# Editing a minibinder against a Penicillium carboxylic ester hydrolase

Target sequence: MLFGWLVLTLAQFVWANHDERCVTAVFSAYNYISFAGFPTKGMWDTRCRNPLEVTSIYAATEIYCDEIERATGLALLAVECQEFGHQDLLPRDTVAENLTDDAIRNMRKVDYQELSRAQPMDVPVVISQSYFDLMFNTIVRQTLQYLAL

Starting binder sequence: SRYERLILRYLIDGAAILREQIKEAEEKGEDIVEYLMENVDWKKLYTLDDAKENIEILKEAIKKVKNPKIRELGEVMIEMLEEVVEEYEEEEQ

Predicted structure:
């Protein structure tokens, strides 16, 4: 029970940030997708400043995250862009002005079985439902498994 | 802390993408790190610049982490990424 309580405390800390999980799953999935344009190097530089990647993140959060999750998670991403990337997250209005529901529905989709950072995307892309679910469900379960080791 | 969550997220990201290869290593009773280094096409997952950047981020995050298990996880990830860098540099020779 004492060790189980410690694990539950750590899991509760991770799960207590549940409103952040959705956007976190989204931008973590884009770790494994390269985008053309500028910047092209650096995980935080591209995550925060590459217009194609940022547009893709905004689009995916509109598909997979509710309004509260989206607001909370994007606020966290903006903070982390400043802390780890030393730059501001590009605002939605700058990169996704014409990102309508219909435009999002017609965006190219990428699944985790198709990943290659060696071949940059030249358009914004949306991660598939199965890719989002893989990242979202792994955020909690795998942390507990690896911490126990 | 935010640095502990950063390390755990890097681990989770890798575990999610490599889930099938991790299962294969466990079923075969092989060392997971060694199995992944031998059986994963790392160039699909990391450019040379990405690997170098992640190493620097992880090294800084580890300095700010008090939990020794999370620090050890970060160190293992750094070792794997350093081997990826070596693979890239060997091919350039």
């Amino acid at each position: 029970m004492l060790f189980g309580w410690l694990v539950l405390t750590l899991a509760q800390f991770v799960w207590a940030n549940h409103d952040e999980r959705c956007v976190t799953a989204v931008f973590s999935a884009y770790n494994y997708i390269s985008f053309a344009g500028f910047p092209t190097k650096g995980m935080w530089d591209t995550r925060c400043r590459n217009p194609l990647e940022v547009t893709s993140i905004y689009a995916a959060t509109e598909i997979y995250c509710d309004e509260i999750e989206r607001a909370t998670g994007l606020a966290l991403l903006a903070v982390e862009c400043q802390e780890f990337g030393h730059q501001d997250l590009l605002p939605r209005d700058t990169v996704a002005e014409n990102l309508t529901d219909d435009a999002i529905r017609n965006m190219r989709k990428v699944d985790y079985q198709e990943l290659s950072r060696a071949q940059p995307m030249d358009v914004p892309v949306v991660i598939s439902q199965s890719y989002f679910d893989l990242m979202f469900n792994t955020i909690v379960r795998q942390t507990l498994q690896y911490l126990a080791l | 802390s935010r640095y502990e969550r950063l390390i755990l997220r890097y681990l989770i990201d890798g575990a999610a993408i490599l889930r099938e290869q991790i299962k294969e290593a466990e079923e075969k009773g092989e060392d997971i790190v060694e199995y992944l280094m031998e059986n994963v096409d790392w160039k699909k997952l990391y450019t040379l610049d990405d690997a170098k950047e992640n190493i620097e981020i992880l090294k800084e995050a580890i300095k700010k982490v008090k939990n020794p298990k999370i620090r050890e996880l970060g160190e293992v990830m750094i070792e794997m990424l350093e081997e990826v860098v070596e693979e890239y540099e060997e091919e350039e020779q």

The site on the hydrolase is mostly helical. It combines the target's aromatic and nonpolar Y32, W44, F84, M135 and Y146 with its acidic E20, E80 and E83, while its loops supply K41 and R117. The 93-residue binder meets it mainly through helix 1, helped by a loop and helix 3.

All structures and binding outcomes here are computed predictions, not measurements. Each candidate is built from and compared with the incumbent, the best design so far. Residues belong to the binder unless marked as the target's.

## 1. D13A

D13, in helix 1, hydrogen-bonds to target S28 and N31 and rests against target Y32 and M135. Does D13A damage the interface?

No, predicted binding improves greatly, and this candidate becomes the incumbent. Alanine gives up the hydrogen bonds but keeps the packing, and A16 now reaches target M135. Burying a carboxylate among nonpolar neighbours probably costs more than those bonds repay.

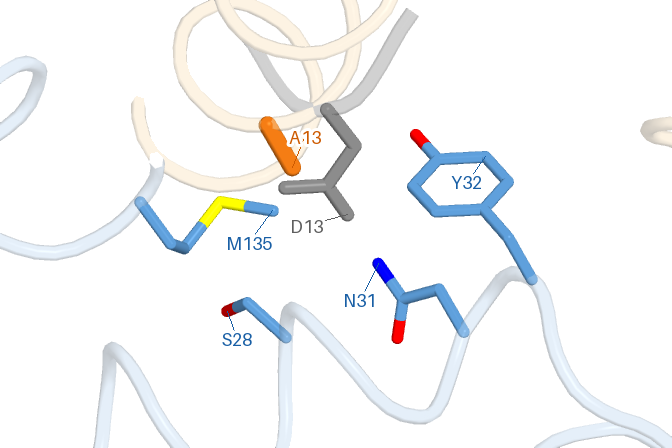
D13A, with the old side chain gray, the new one orange, and target S28, N31, Y32 and M135 blue. Throughout, dashed lines are the polar contacts of just the one model drawn; the description keeps to bonds found in a majority of the models.

## 2. R2I, I12A, E83K

In helix 1, R2 touches target V79 and pairs with target E83, while I12 meets target T138 and I139. The binder's own E83, in helix 4, has no steady contact. What do these edits do to the strength of the complex?

They are predicted to strengthen it, and all are carried forward. I2 lies against target E83 and F84, A12 keeps the same neighbours, and K83 stays clear. The binder shifts, bringing I57 onto target F84 and K64 into a salt bridge with target E83. This reseating may explain the gain, though no edit is tested alone.

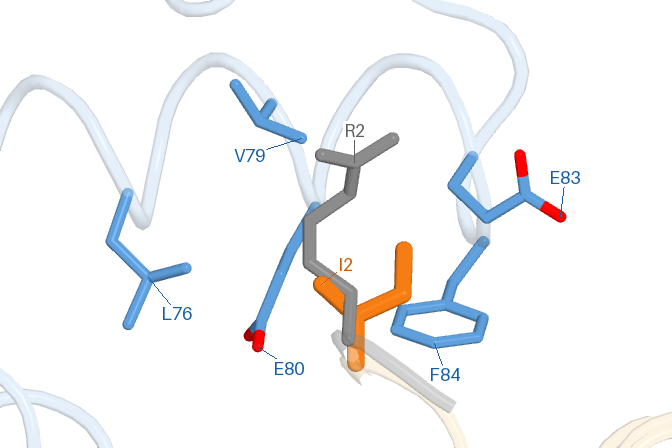
R2I beside target V79, E80, E83 and F84.

## 3. Y10W

Y10, in helix 1, hydrogen-bonds to target W44. After Y10W, does the binder attach better?

No, it is predicted to attach less well, so the incumbent stays. Tryptophan leans on target M43 and loses the bond, suggesting that tyrosine's hydroxyl matters more than a larger ring.

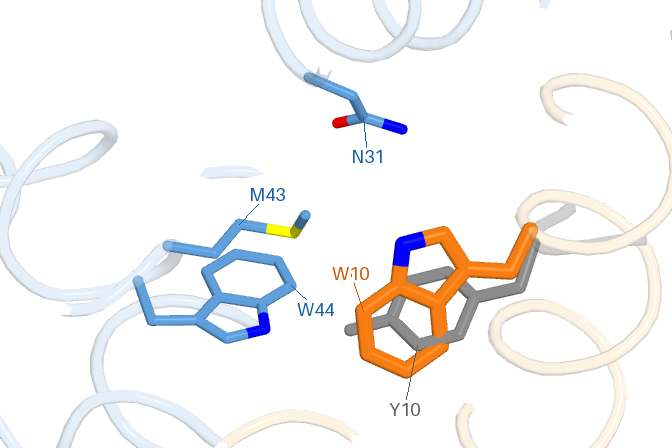
Y10W beside target N31, M43 and W44.

## 4. L11Y, G14D, V33I, V84I

G14 bonds through its backbone to target Y32. L11, also in helix 1, has no lasting contact, nor do V33 in helix 2 and V84 in helix 4. How do these edits rate for binding?

Beneficial, by prediction, and this candidate takes over. Y11 meets target Q142, while D14's side chain and A13's backbone add hydrogen bonds to target Y32. R19 settles against target Y112, and K69 against target Y146. The helix 1 edits are plausible contributors, but the others could help through the fold.

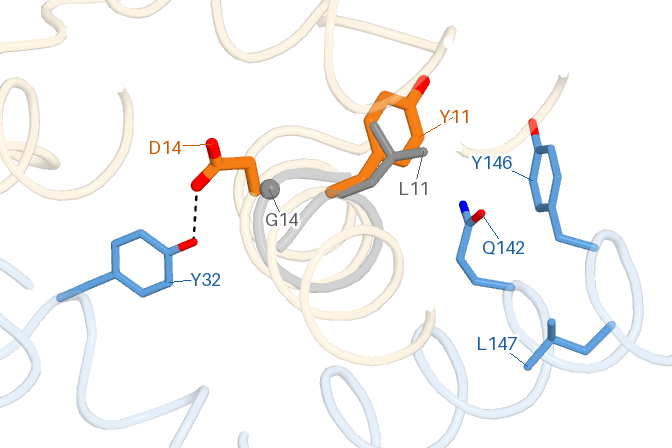
L11Y and G14D with target Y32, Q142, Y146 and L147.

## 5. L8M, R9Q, Y11W

Along helix 1, L8 touches target Y146 and L147, and Y11 touches target Q142. R9 lies across target T24 and F27, pairing with target E80. In which direction do these edits push binding?

Nowhere notable in the prediction, and the incumbent remains. M8 adds contact with target Q142, which W11 only grazes. Q9 keeps the packing but trades the salt bridge for a hydrogen bond. Gains and losses may cancel.

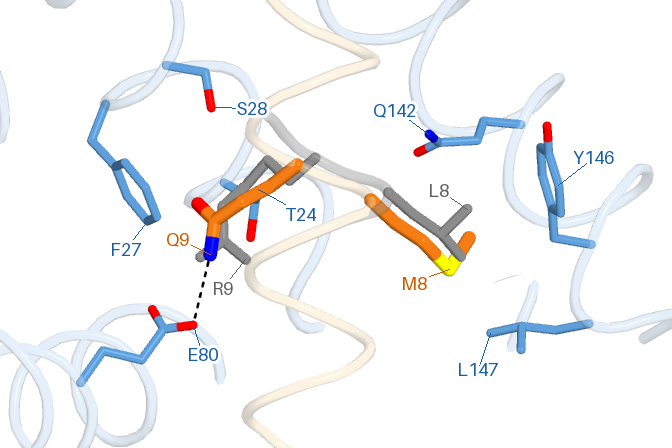
R9Q and L8M with target T24, F27, E80, Q142, Y146 and L147.

## 6. I2R, Y3E, A13D

I2 and Y3 cover target E83 and F84, with Y3 hydrogen-bonding to the glutamate. A13 sits against target Y32 and M135. Do these edits damage the interface?

Yes, predicted binding suffers severely. R2 regains its salt bridge and D13 its hydrogen bonds, but E3 puts negative charge beside target E83. Repulsion there and a reburied aspartate probably both contribute.

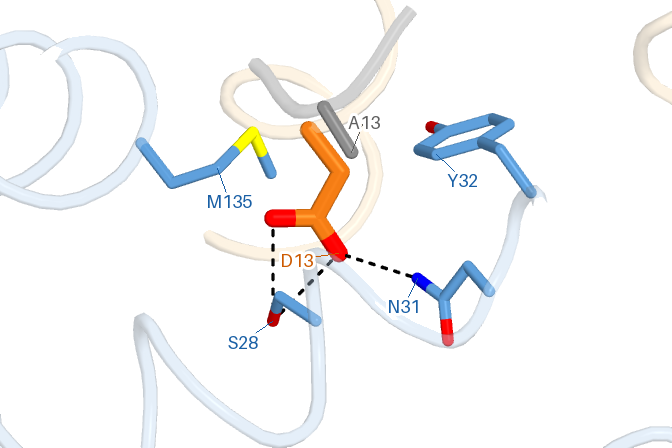
A13D among target S28, N31, Y32 and M135.

## 7. Y10L, A16E, D49T, L73I

Y10 bonds to target W44, and A16 nestles among target L134, M135 and T138. D49 in helix 3 brushes target K41, while L73 in helix 4 touches target Y146. What do these edits do to the complex?

They weaken it in the prediction. E16 gains a salt bridge to target R141 and T49 meets target K41, but L10 cannot make tyrosine's bond and I73 loses contact. The missing hydroxyl is a likely contributor, as with Y10W.

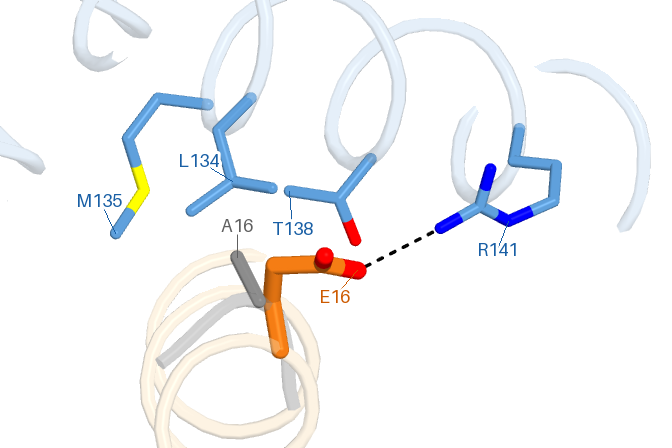
A16E beside target L134, M135, T138 and R141.

## 8. Y3F, E53Y, K69L

Y3 hydrogen-bonds to target E83, and E53, in helix 3, to the backbone of target M43 and W44. K69, in helix 4, touches target Y146. Does the edited binder attach better?

No, it is expected to attach less well. F3 and Y53 keep their packing without those hydrogen bonds, and L69 moves to target L149. Nonpolar contact seems a poor substitute for these polar links.

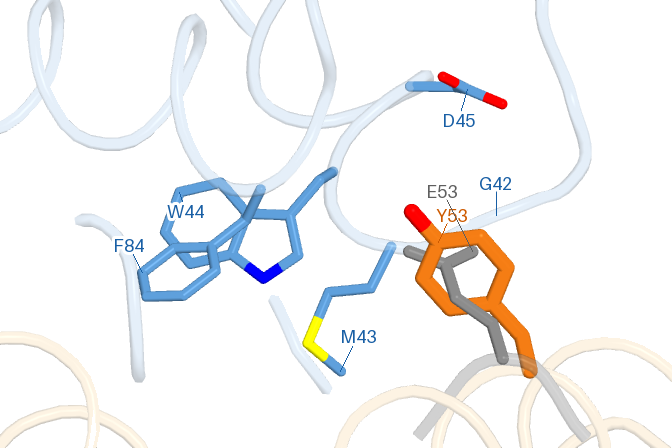
E53Y beside target G42, M43 and W44.

## 9. L6F, A12G, L73V

L6, in helix 1, touches target F84. A12 fits against target T138, I139 and Q142, and L73 against target Y146. How do these edits rate for binding?

Very harmful, by prediction. F6 adds contact with target W44, but Y10 and E53 lose their bonds to it. G12 barely reaches the target and V73 falls out of contact. Phenylalanine may crowd its neighbours, while glycine may loosen the helix.

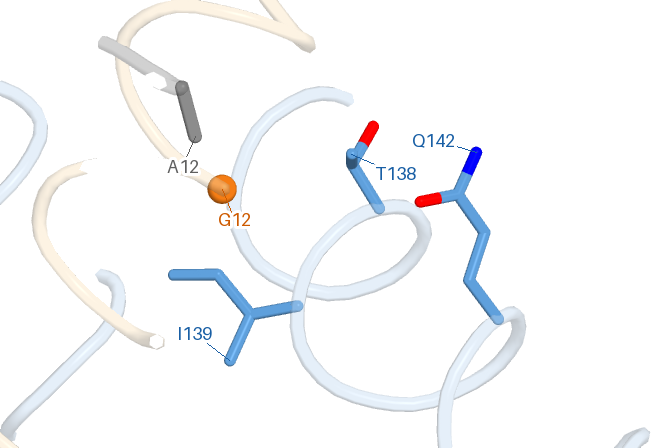
A12G beside target T138, I139 and Q142.

## 10. I2R, A12I, A13D, D14P

I2 touches target E83 and F84, A12 meets target T138, I139 and Q142, and A13 and D14 both bond to target Y32. Which way do these edits push binding?

Sharply downward, in the prediction. Three edits restore starting residues, including the aspartate against target M135, while P14 loses the bonds to target Y32. That aspartate is already suspect, and proline may also distort helix 1.

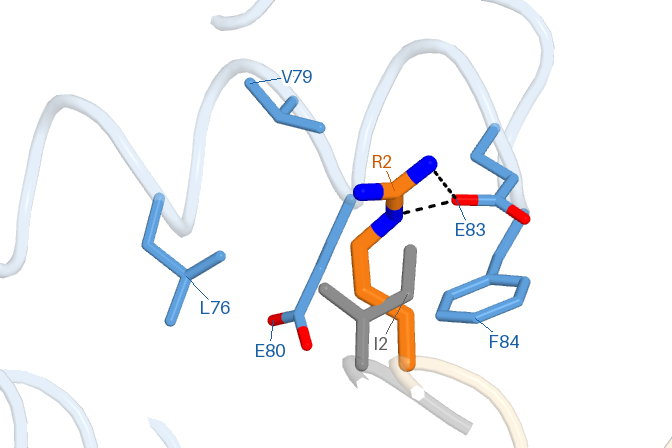
I2R beside target V79, E80, E83 and F84.

## 11. Y10W

Y10 still bonds to target W44 in the incumbent, which now carries candidate 4's edits. Does Y10W damage this interface?

Yes, predicted binding suffers again. W10 exchanges the bond for contact with target M43, and D50 and E53 stop packing against that methionine. The same result in two backgrounds supports a role for the hydroxyl.

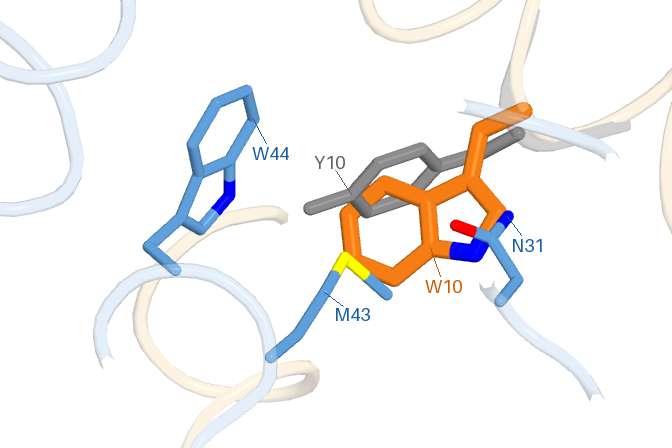
Y10W with target N31, M43 and W44.

## 12. Y3K, D14F, T47Q, I70L

Y3 bonds to target E83 and D14 to target Y32. T47, in the loop, touches target R117, and I70, in helix 4, touches target Y146. What happens to the strength of the complex?

It is predicted to fall. K3 forms a salt bridge with target E83, Q47 bonds to target R117, and L70 adds target L147. However, F14 retains only the backbone bond, L45 leaves target Y32, and I17 leaves target Y131. Losses around these tyrosines may outweigh the additions.

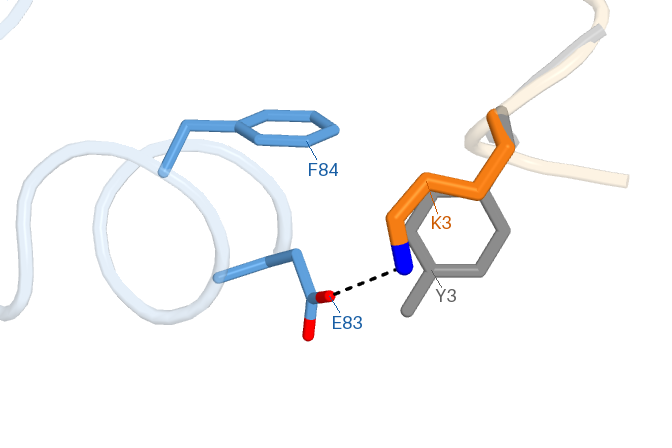
Y3K beside target E83 and F84.

## 13. L8F, Y11R, N54M, K64A

L8 touches target Y146 and L147, and Y11 meets target Q142. In helix 3, N54 grazes target M43 and K64 pairs with target E83. Does this candidate attach better?

No, its modelled attachment is much poorer. M54 rests on target M43, but F8 loses target L147, R11 only skims target Q142, and A64 cannot form the salt bridge. These separate losses probably add up.

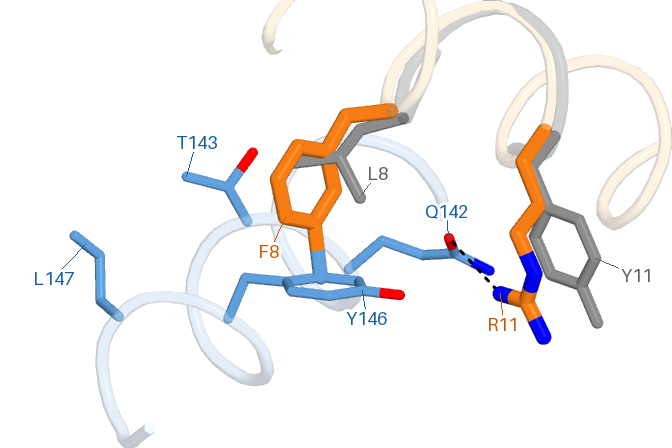
L8F and Y11R with target Q142, T143, Y146 and L147.

## 14. L6I, A16V, E53S

L6 touches target F84, A16 meets target L134, M135 and T138, and E53 bonds to the backbone of target M43 and W44. How do these edits rate?

Harmful to predicted binding. I6 adds target W44 and V16 keeps its neighbours, but S53 loses the backbone bonds. Serine's short reach is a plausible cause, though isoleucine and valine also suit helices less well than the residues they replace.

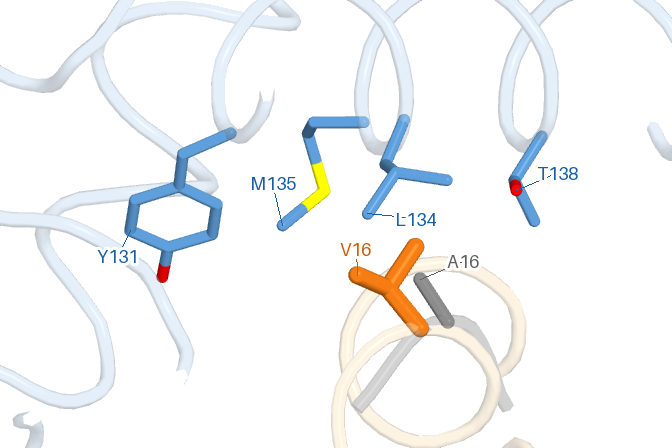
A16V among target Y131, L134, M135 and T138.

## 15. A13F, K69R, L73A

A13 sits against target Y32 and M135, while K69 and L73 touch target Y146. In which direction do these edits push binding?

Steeply downward, by prediction. F13 reaches target S28, T138 and I139 but loses target Y32, and both edited helix 4 residues disengage. The ring may wedge helix 1 out of place, compounding the losses at target Y146.

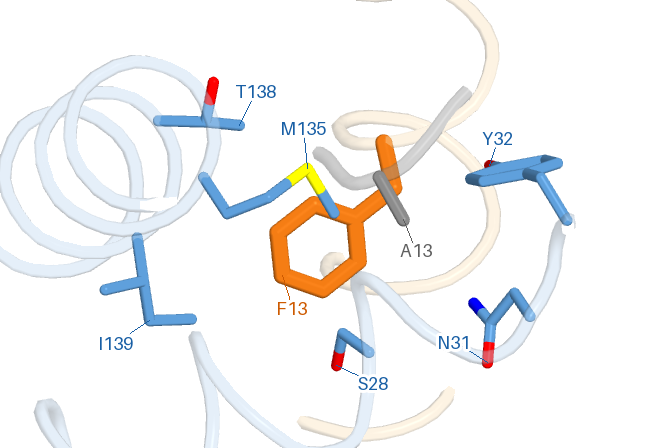
A13F among target S28, Y32, M135, T138 and I139.

## 16. Y11F, A12R, A13L, N54R

Y11 touches target Q142, A12 meets target T138, I139 and Q142, and A13 bonds to target Y32. N54 brushes target M43. Do these edits damage the interface?

Yes, predicted binding suffers greatly. F11 loses contact, R12 and R54 only graze the target, and L13 spreads onto target S28 and T138 while losing its backbone bond. Bulk at positions 12 and 13 probably prevents a close fit.

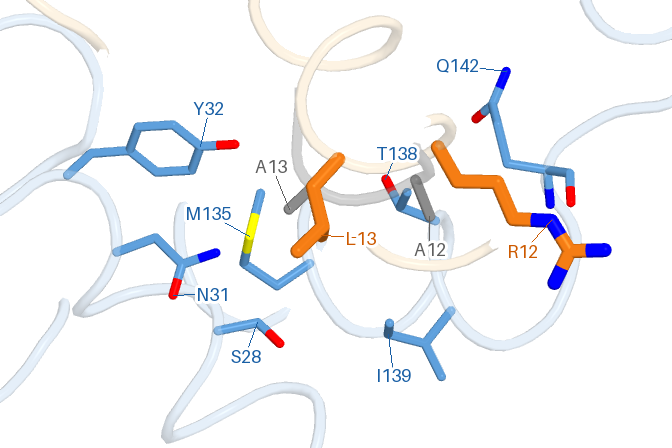
A13L and A12R with target S28, Y32, M135, T138, I139 and Q142.

## The resulting design

Candidate 4 is the best overall, with far better predicted binding than the start and a confidently modelled interface. It carries R2I, L11Y, I12A, A in place of D13, G14D, V33I, E83K and V84I.

Final sequence: SIYERLILRYYAADAAILREQIKEAEEKGEDIIEYLMENVDWKKLYTLDDAKENIEILKEAIKKVKNPKIRELGEVMIEMLEKIVEEYEEEEQ

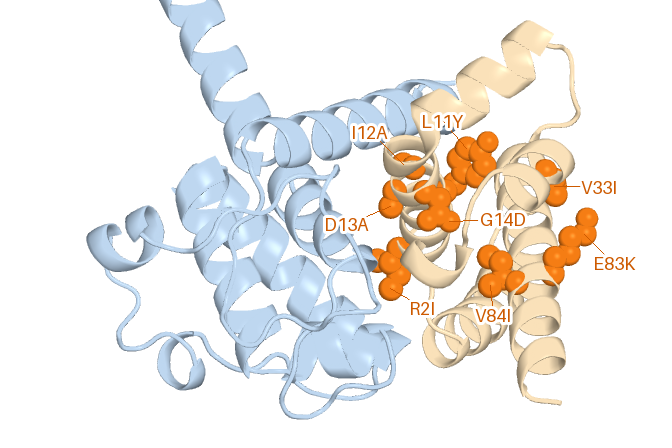
The whole final complex, with the target pale blue, the binder pale orange, and side chains that differ from the start as orange spheres.

## What this target wants

The predictions favor a closely seated helix 1 with alanine at position 13, facing target Y32 and M135. They also favor tyrosine at 10, bonding to target W44. These two preferences rest on single edits.

Grouped edits suggest the rest: alanines at 12 and 16 near target T138, aspartate at 14 for target Y32, and I2, Y3 and L6 around target F84. Leucine or methionine at 8 suits target Y146 and L147. Beyond helix 1, the favored design has E53 reaching the backbone of target M43 and W44, K64 pairing with target E83, and K69, I70 and L73 against target Y146.

The predictions argue against bulk or charge at 12 and 13, glycine at 12, proline at 14, an acid facing target E83, and trading the hydrogen bonds at 10 or 53 for nonpolar contact.